The target is a Cyanovirin-N domain-containing protein from Fusarium.

Target sequence: MHVSSTLLLPLSLVAFSSALRTGCRDGEVAVGTWQTCTLGDPRGGPSCGDLHATIYANDCGMISYSRNEGDICDVDGGWPSGYGLRCDNNNPSIAYTTGGNFGNCYRKGTNCSPIPFTHYYASWCCSRL

Starting nanobody, numbered sequentially along its chain: QVQLVESGGGSVQAGGSLRLSCAASGSTSSIKLMGWFRQAPGKEREGVAALSTSDGKTYYANSVKGRFTVSLDNAKNTVYLQMNSLKPEDTALYYCAATSLDLRDDGFINPEGYWGQGTQVTVSA

Folding the sequences together gives this model.
């Protein structure tokens, strides 16, 4: 994954955030969604694109996301091999990654949007199993 | 890979106009959305106006509709924000922004995004 060169630029180009974090504990992953939004925030007016269920690293990097449209527990398939989500009672219960599985998920909401015109929202933290 | 340089900020009385410019350079062929965000002191950065480079569609925050116009000069790789009927609440640092994503991007793997350094707009009562 190529991170924008803005992460290597002087602090003034990322003035209000020295580091993006999900707020999960060390060694956890976050589960949430990403979408493109024309004004970066669905409340600001016009339109956002499709929701995609997403697994985030603690630095708000995308570990993986489903190519299929859908919120976390509404999505059906679309994950790269070795990645996915299991939900119980409409809540994420296990996040699958090629580096291990994560469970014992709990709510923790964080805006993780480093790129303009996006809304990356991490809404759960899950601990390594 | 892309640099964005804003210009055109300044001070103006309420009811006045300003035109902001943002020149894009570098690998600009991958950009799908360009536009403007702003941040006033003590507030979160908010989107103001955007333009899709593929079909020319424009999008505006409700607070600026009818007063602001975003446009693109393809030959110069420059996006403009014409700001008319300015109000004191439009006072903010205005940032040019660009991304390789568009609204229908359901599978792009390498999202890229760029911010300019900002240009100050001050509207006095």
């Amino acid at each position: 994954m190529h991170v924008s060169s803005t992460l290597l630029l002087p602090l003034s180009l990322v003035a209000f955030s020295s580091a993006l974090r999900t707020g999960c504990r060390d060694g956890e992953v976050a589960v949430g969604t990403w979408q493109t939004c024309t004004l970066g925030d669905p409340r600001g007016g016009p339109s956002c694109g499709d929701l995609h269920a997403t697994i985030y690293a603690n630095d708000c990097g995308m570990i993986s996301y489903s190519r299929n449209e859908g919120d976390i527990c509404d999505v059906d398939g679309g994950w790269p091999s070795g990645y996915g989500l299991r939900c119980d009672n409409n809540n994420p219960s296990i996040a699958y990654t090629t580096g291990g599985n994560f469970g014992n998920c709990y709510r923790k909401g964080t805006n993780c949007s480093p790129i303009p015109f996006t809304h990356y929202y991490a809404s759960w933290c899950c601990s390594r199993l | 890979q892309v640099q964005l340089v804003e210009s055109g900020g300044g001070s103006v009385q309420a009811g006045g106009s300003l035109r902001l410019s943002c020149a894009a350079s570098g690998s600009t062929s991958s950009i799908k959305l360009m536009g403007w965000f702003r941040q006033a002191p003590g507030k979160e950065r908010e989107g103001v106006a955007a333009l899709s480079t593929s079909d020319g569609k424009t999008y505006y925050a409700n607070s600026v509709k009818g007063r602001f116009t975003v446009s693109l000069d393809n030959a110069k790789n420059t996006v403009y924000l014409q700001m008319n009927s300015l109000k004191p609440e439009d006072t903010a640092l205005y940032y040019c922004a660009a991304t390789s994503l568009d609204l229908r991007d359901d599978g792009f793997i390498n999202p890229e995004g760029y911010w300019g350094q900002g240009t100050q707009v001050t509207v006095s009562a």

Every structure and binding effect described here is a computational prediction, not a measurement.

Binder L33 in CDR1 and A50 in CDR2 both rest against target F117. Where does L33V+A50F land relative to the starting design?

Prediction: Far below it, with no reliable bound structure. Phenylalanine may crowd target F117, or the shorter valine may lose contact with it. The starting nanobody remains the working design.

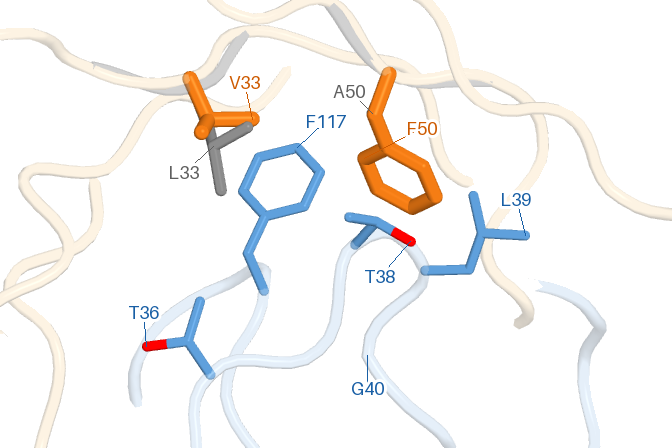
L33V+A50F overlaid on the earlier pose, with old side chains gray, new ones orange and target residues, including T38 and F117, blue. Here and below, any dashes link polar atoms that lie close in one sampled model; the text goes by what most predictions agree on, which may be fewer bonds.

Binder M34 and G35 in CDR1 only graze target F117. How would affinity compare in a mutant carrying M34F+G35Y?

Prediction: Much lower than in the working design, and no convincing complex forms. Two added rings, one replacing a glycine, may need more room than is available.

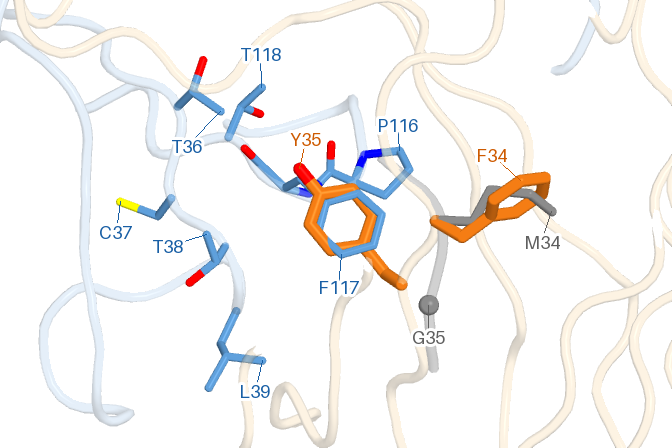
M34F+G35Y overlaid on the earlier pose, near target T38, P116 and F117.

Binder I109 in CDR3 lies against target R67. What verdict would you give I109K?

Prediction: Favourable; modelled binding goes up, and I109K enters the working design. The lysine only brushes target Y65, but the binder shifts: its A50 gains target T38, and its Y59 and L103 gain target S47, while contacts with target F16 and W34 are lost. The benefit may come from this repositioning, since the lysine's own contacts explain little.

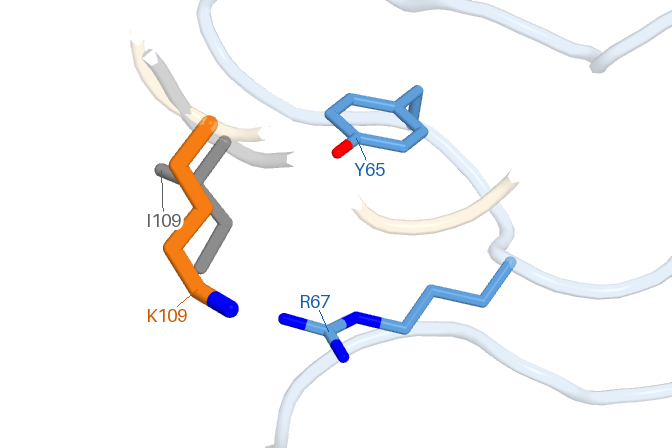
I109K beside target Y65 and R67.

In the binder's CDR3, T99 touches target F117, while N110 has no consistent partner. Where does T99V+N110P land relative to the working design?

Prediction: Above it, so both mutations are kept. Valine stays against target F117, and proline lightly touches target M62 and Y65. The pose moves, bringing binder L33 to target T38 and binder L101 to target W34, while binder L103 trades target T36, T38 and S47 for Y65. Nonpolar valine may suit the aromatic ring, and proline may stiffen the loop, but their contributions cannot be separated.

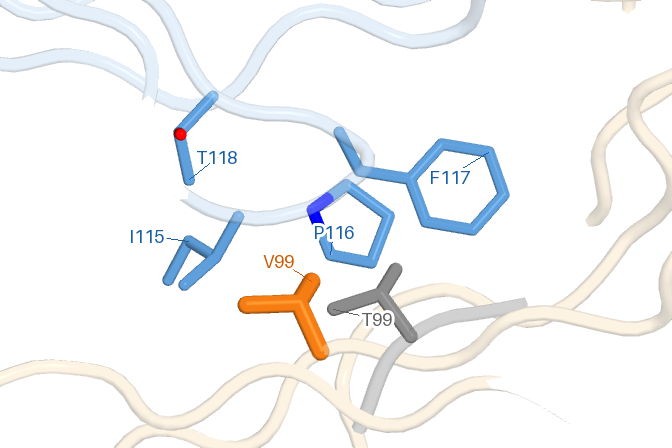
T99V among target I115, P116, F117 and T118.

Binder A97 in CDR3 sits against target P116 and F117. Imagine changing it alone, to give A97Y. How would affinity compare?

Prediction: Much lower. Tyrosine keeps both contacts and hydrogen-bonds to the backbone of target P116, yet the binder is displaced. Despite new contacts elsewhere, its V99 leaves target F117 and its F108 leaves target M62 and I63. One hydrogen bond probably cannot repay the disrupted packing.

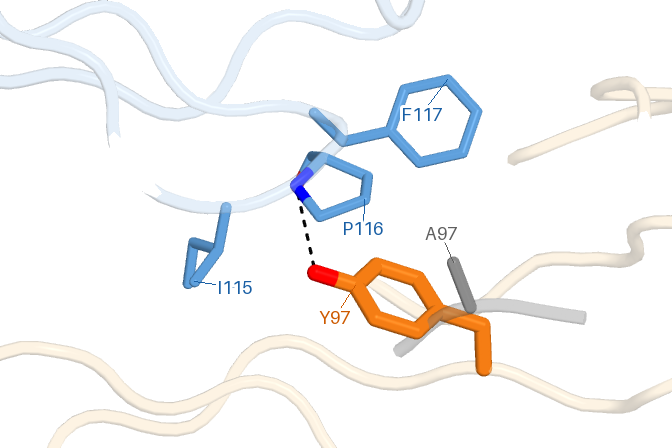
A97Y beside target I115, P116 and F117.

Binder L33 now contacts target T36, T38 and F117, and binder Y114 in CDR3 skims target P116. What is your verdict on L33Y+Y114M?

Prediction: Strongly unfavourable, with no dependable pose. A rigid tyrosine may not fit where leucine does, although losing the ring at binder position 114 could also matter.

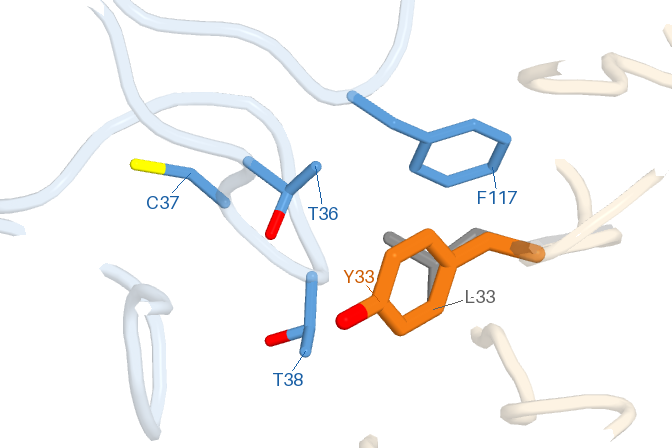
L33Y overlaid on the earlier pose, near target T36, T38 and F117.

Binder A97 meets target P116 and F117, and binder V99 shares the latter. Where does A97V+V99T land against the working design?

Prediction: Below it. In a shifted pose, binder V97 holds only target F117, binder T99 merely grazes target I115 and T118, and binder P111 loses target I115. Branching at the first position, a hydroxyl at the second, or both may spoil a close nonpolar fit.

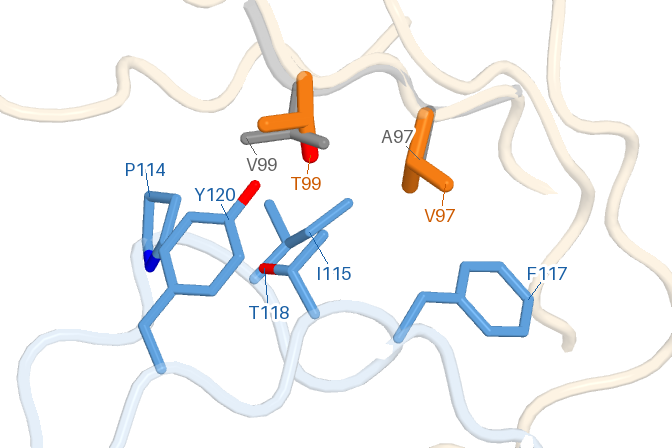
A97V+V99T near target I115, F117 and T118, with the old binder overlaid on the new pose.

Binder L33 lies against target T36, T38 and F117, while binder Y114 just reaches target P116. How would affinity compare after L33E+Y114S?

Prediction: Much lower. Glutamate still meets target T38 and F117, and serine still skims target P116. Binder R104 gains a backbone hydrogen bond to target R67, but binder F108 loses target M62 and I63. Placing a charge against a nonpolar ring is a likely cost, though the serine may share the blame.

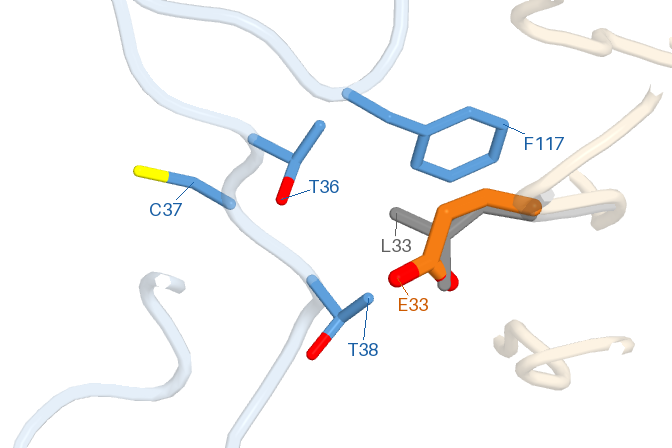
L33E beside target T36, T38 and F117.

Binder G113 in CDR3 makes glancing contact with target I115 and P116. How would you judge G113Q?

Prediction: Strongly unfavourable; computed binding drops, and no trustworthy pose emerges. The position may lack room for a side chain, or the loop may need backbone angles that glycine adopts most easily.

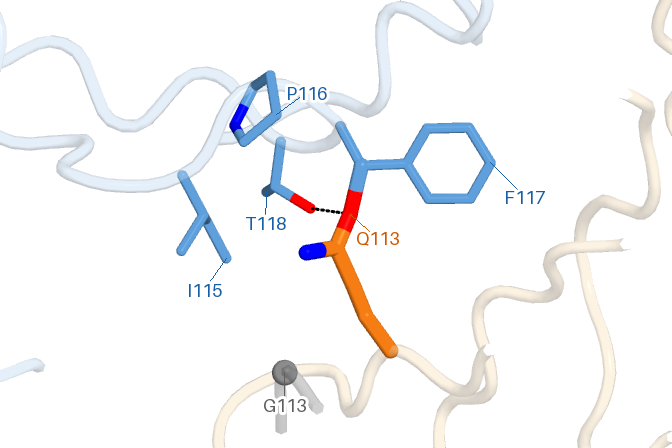
G113Q near target I115, P116 and F117.

Binder M34 has only a faint contact with target F117. Where does M34W land relative to the working design?

Prediction: On par, and it is not carried forward. Tryptophan touches target F117 just as faintly, suggesting that this side chain points away from the interface. That makes G35Y the likelier culprit in M34F+G35Y, without proving it.

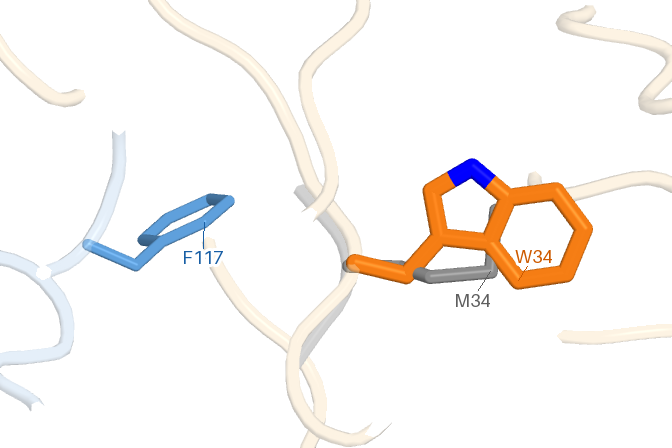
Binder mutation M34W near target F117.

Binder P111 in CDR3 nestles among target W34, M62, I115 and Y120, and binder Y114 brushes target P116. Imagine a mutant differing only by P111H+Y114G. How would its affinity compare?

Prediction: Much lower, with no well-defined complex. The larger, more polar histidine may fit this hydrophobic patch poorly, and either mutation could loosen the loop.

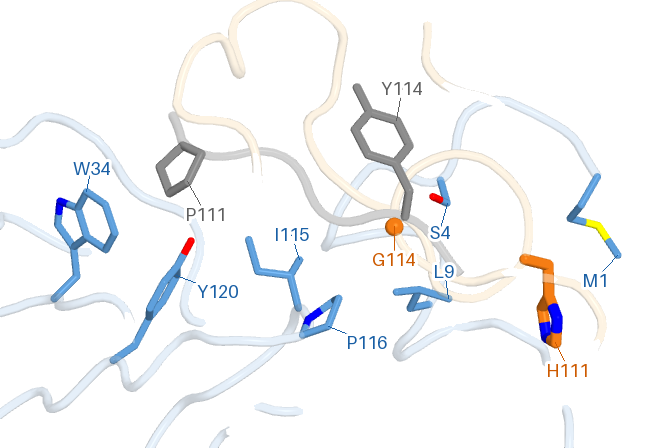
P111H+Y114G overlaid on the earlier pose, near target W34, I115, P116 and Y120.

Binder L33 rests on target T36, T38 and F117, and binder G113 grazes target I115 and P116. What verdict would you give L33Q+G113S?

Prediction: Strongly unfavourable, and the binder cannot be placed with confidence. Glutamine brings polarity to a nonpolar contact, while serine adds a side chain where there is none. Either could account for the result.

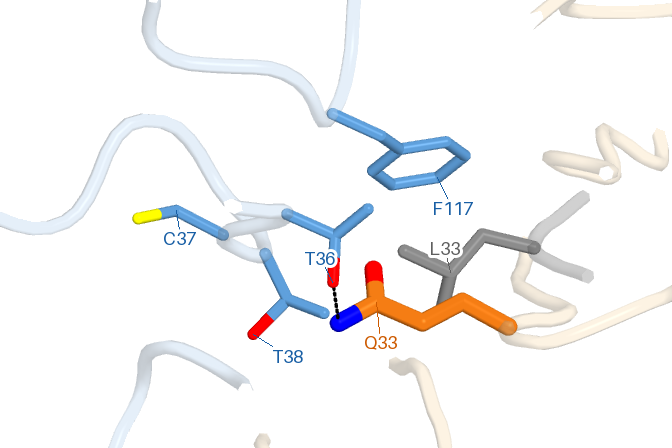
L33Q beside target T36, T38 and F117.

In the binder's CDR3, L101 touches target W34, and binder F108 lies along target M62, I63, S64 and Y65. Where does L101F+F108N land?

Prediction: Above the working design, which it replaces. Phenylalanine covers target W34 and T36, and asparagine contacts target P80, although binder L33 loses target T38 and binder P111 loses target I115. Aromatic packing against the tryptophan may help, as may a smaller polar residue in the loop; neither mutation is tested alone.

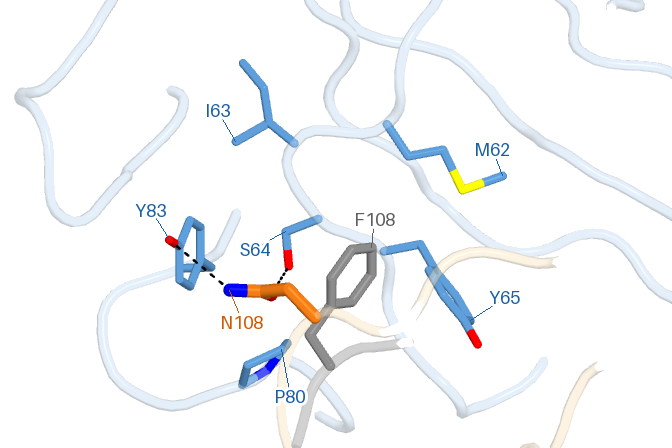
F108N near target M62, Y65 and P80.

Binder G107 in CDR3 has no lasting target contact, and binder G113 lightly touches target I115 and P116. How would affinity compare with G107N+G113V added?

Prediction: Much lower. Asparagine finds no steady partner, while valine presses on target I115 and the pose shifts. This fits a need for glycine at binder position 113, though losing the other glycine may also strain the loop.

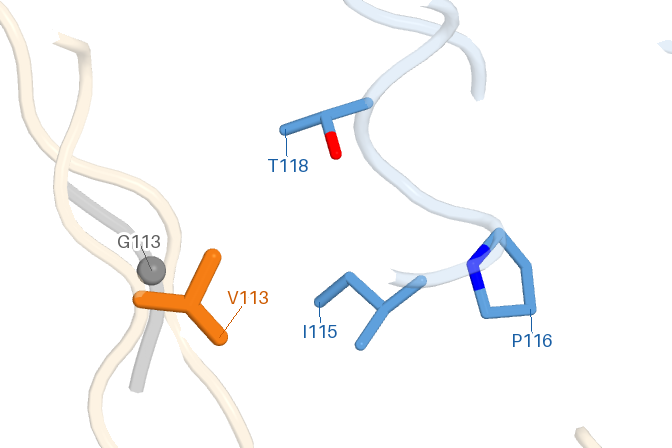
G113V beside target I115, P116 and T118.

Binder A97 sits against target P116 and F117, which its CDR3 neighbour A98 only skims. What is your verdict on A97L+A98V?

Prediction: Strongly unfavourable; expected binding goes down. Leucine retains both contacts, but valine makes no steady ones. Binder Y59 gains a hydrogen bond to target S47, and binder N108 loses target P80. These changes hardly explain so large a fall, though crowding at binder position 97 would fit the other mutants there.

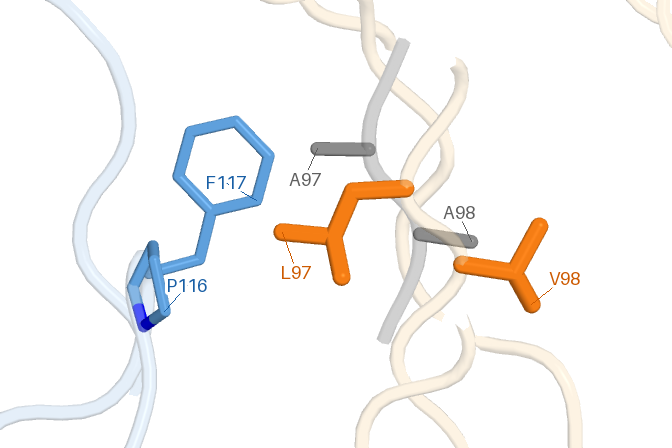
A97L+A98V beside target P116 and F117.

The best design overall carries T99V+L101F+F108N+I109K+N110P and is predicted to bind far better than the starting nanobody, with a confidently modelled interface.

Final sequence: QVQLVESGGGSVQAGGSLRLSCAASGSTSSIKLMGWFRQAPGKEREGVAALSTSDGKTYYANSVKGRFTVSLDNAKNTVYLQMNSLKPEDTALYYCAAVSFDLRDDGNKPPEGYWGQGTQVTVSA

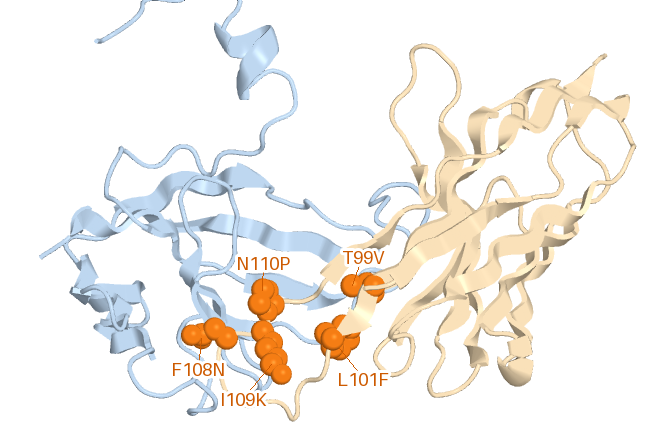
The whole final complex, with the target pale blue, the binder pale orange and side chains that differ from the start as orange spheres.

The predictions favour a close nonpolar fit around target P116 and F117. Binder L33, A50, A97 and V99 supply it with aliphatic side chains, supported by the framework aromatics F37 and W115. Nearby, binder A50 and Y59 cover target T38.

They also favour a CDR3 that spreads over a second patch, with the binder's aromatic F101 on target W34 and T36, its prolines P110 and P111 on target M62, and its L103 on target H52 and Y65. Polar residues complete the modelled interface: binder D106 forms a salt bridge with target R67, binder K109 makes a backbone hydrogen bond to target Y65, and binder N108 meets target P80.

On the binder, the predictions argue most directly against enlarging A97 or replacing G113. Paired mutations also caution against bulk at G35 or A50 and against replacing L33, P111 or Y114. An added contact or hydrogen bond is not expected to help if it disturbs the surrounding fit.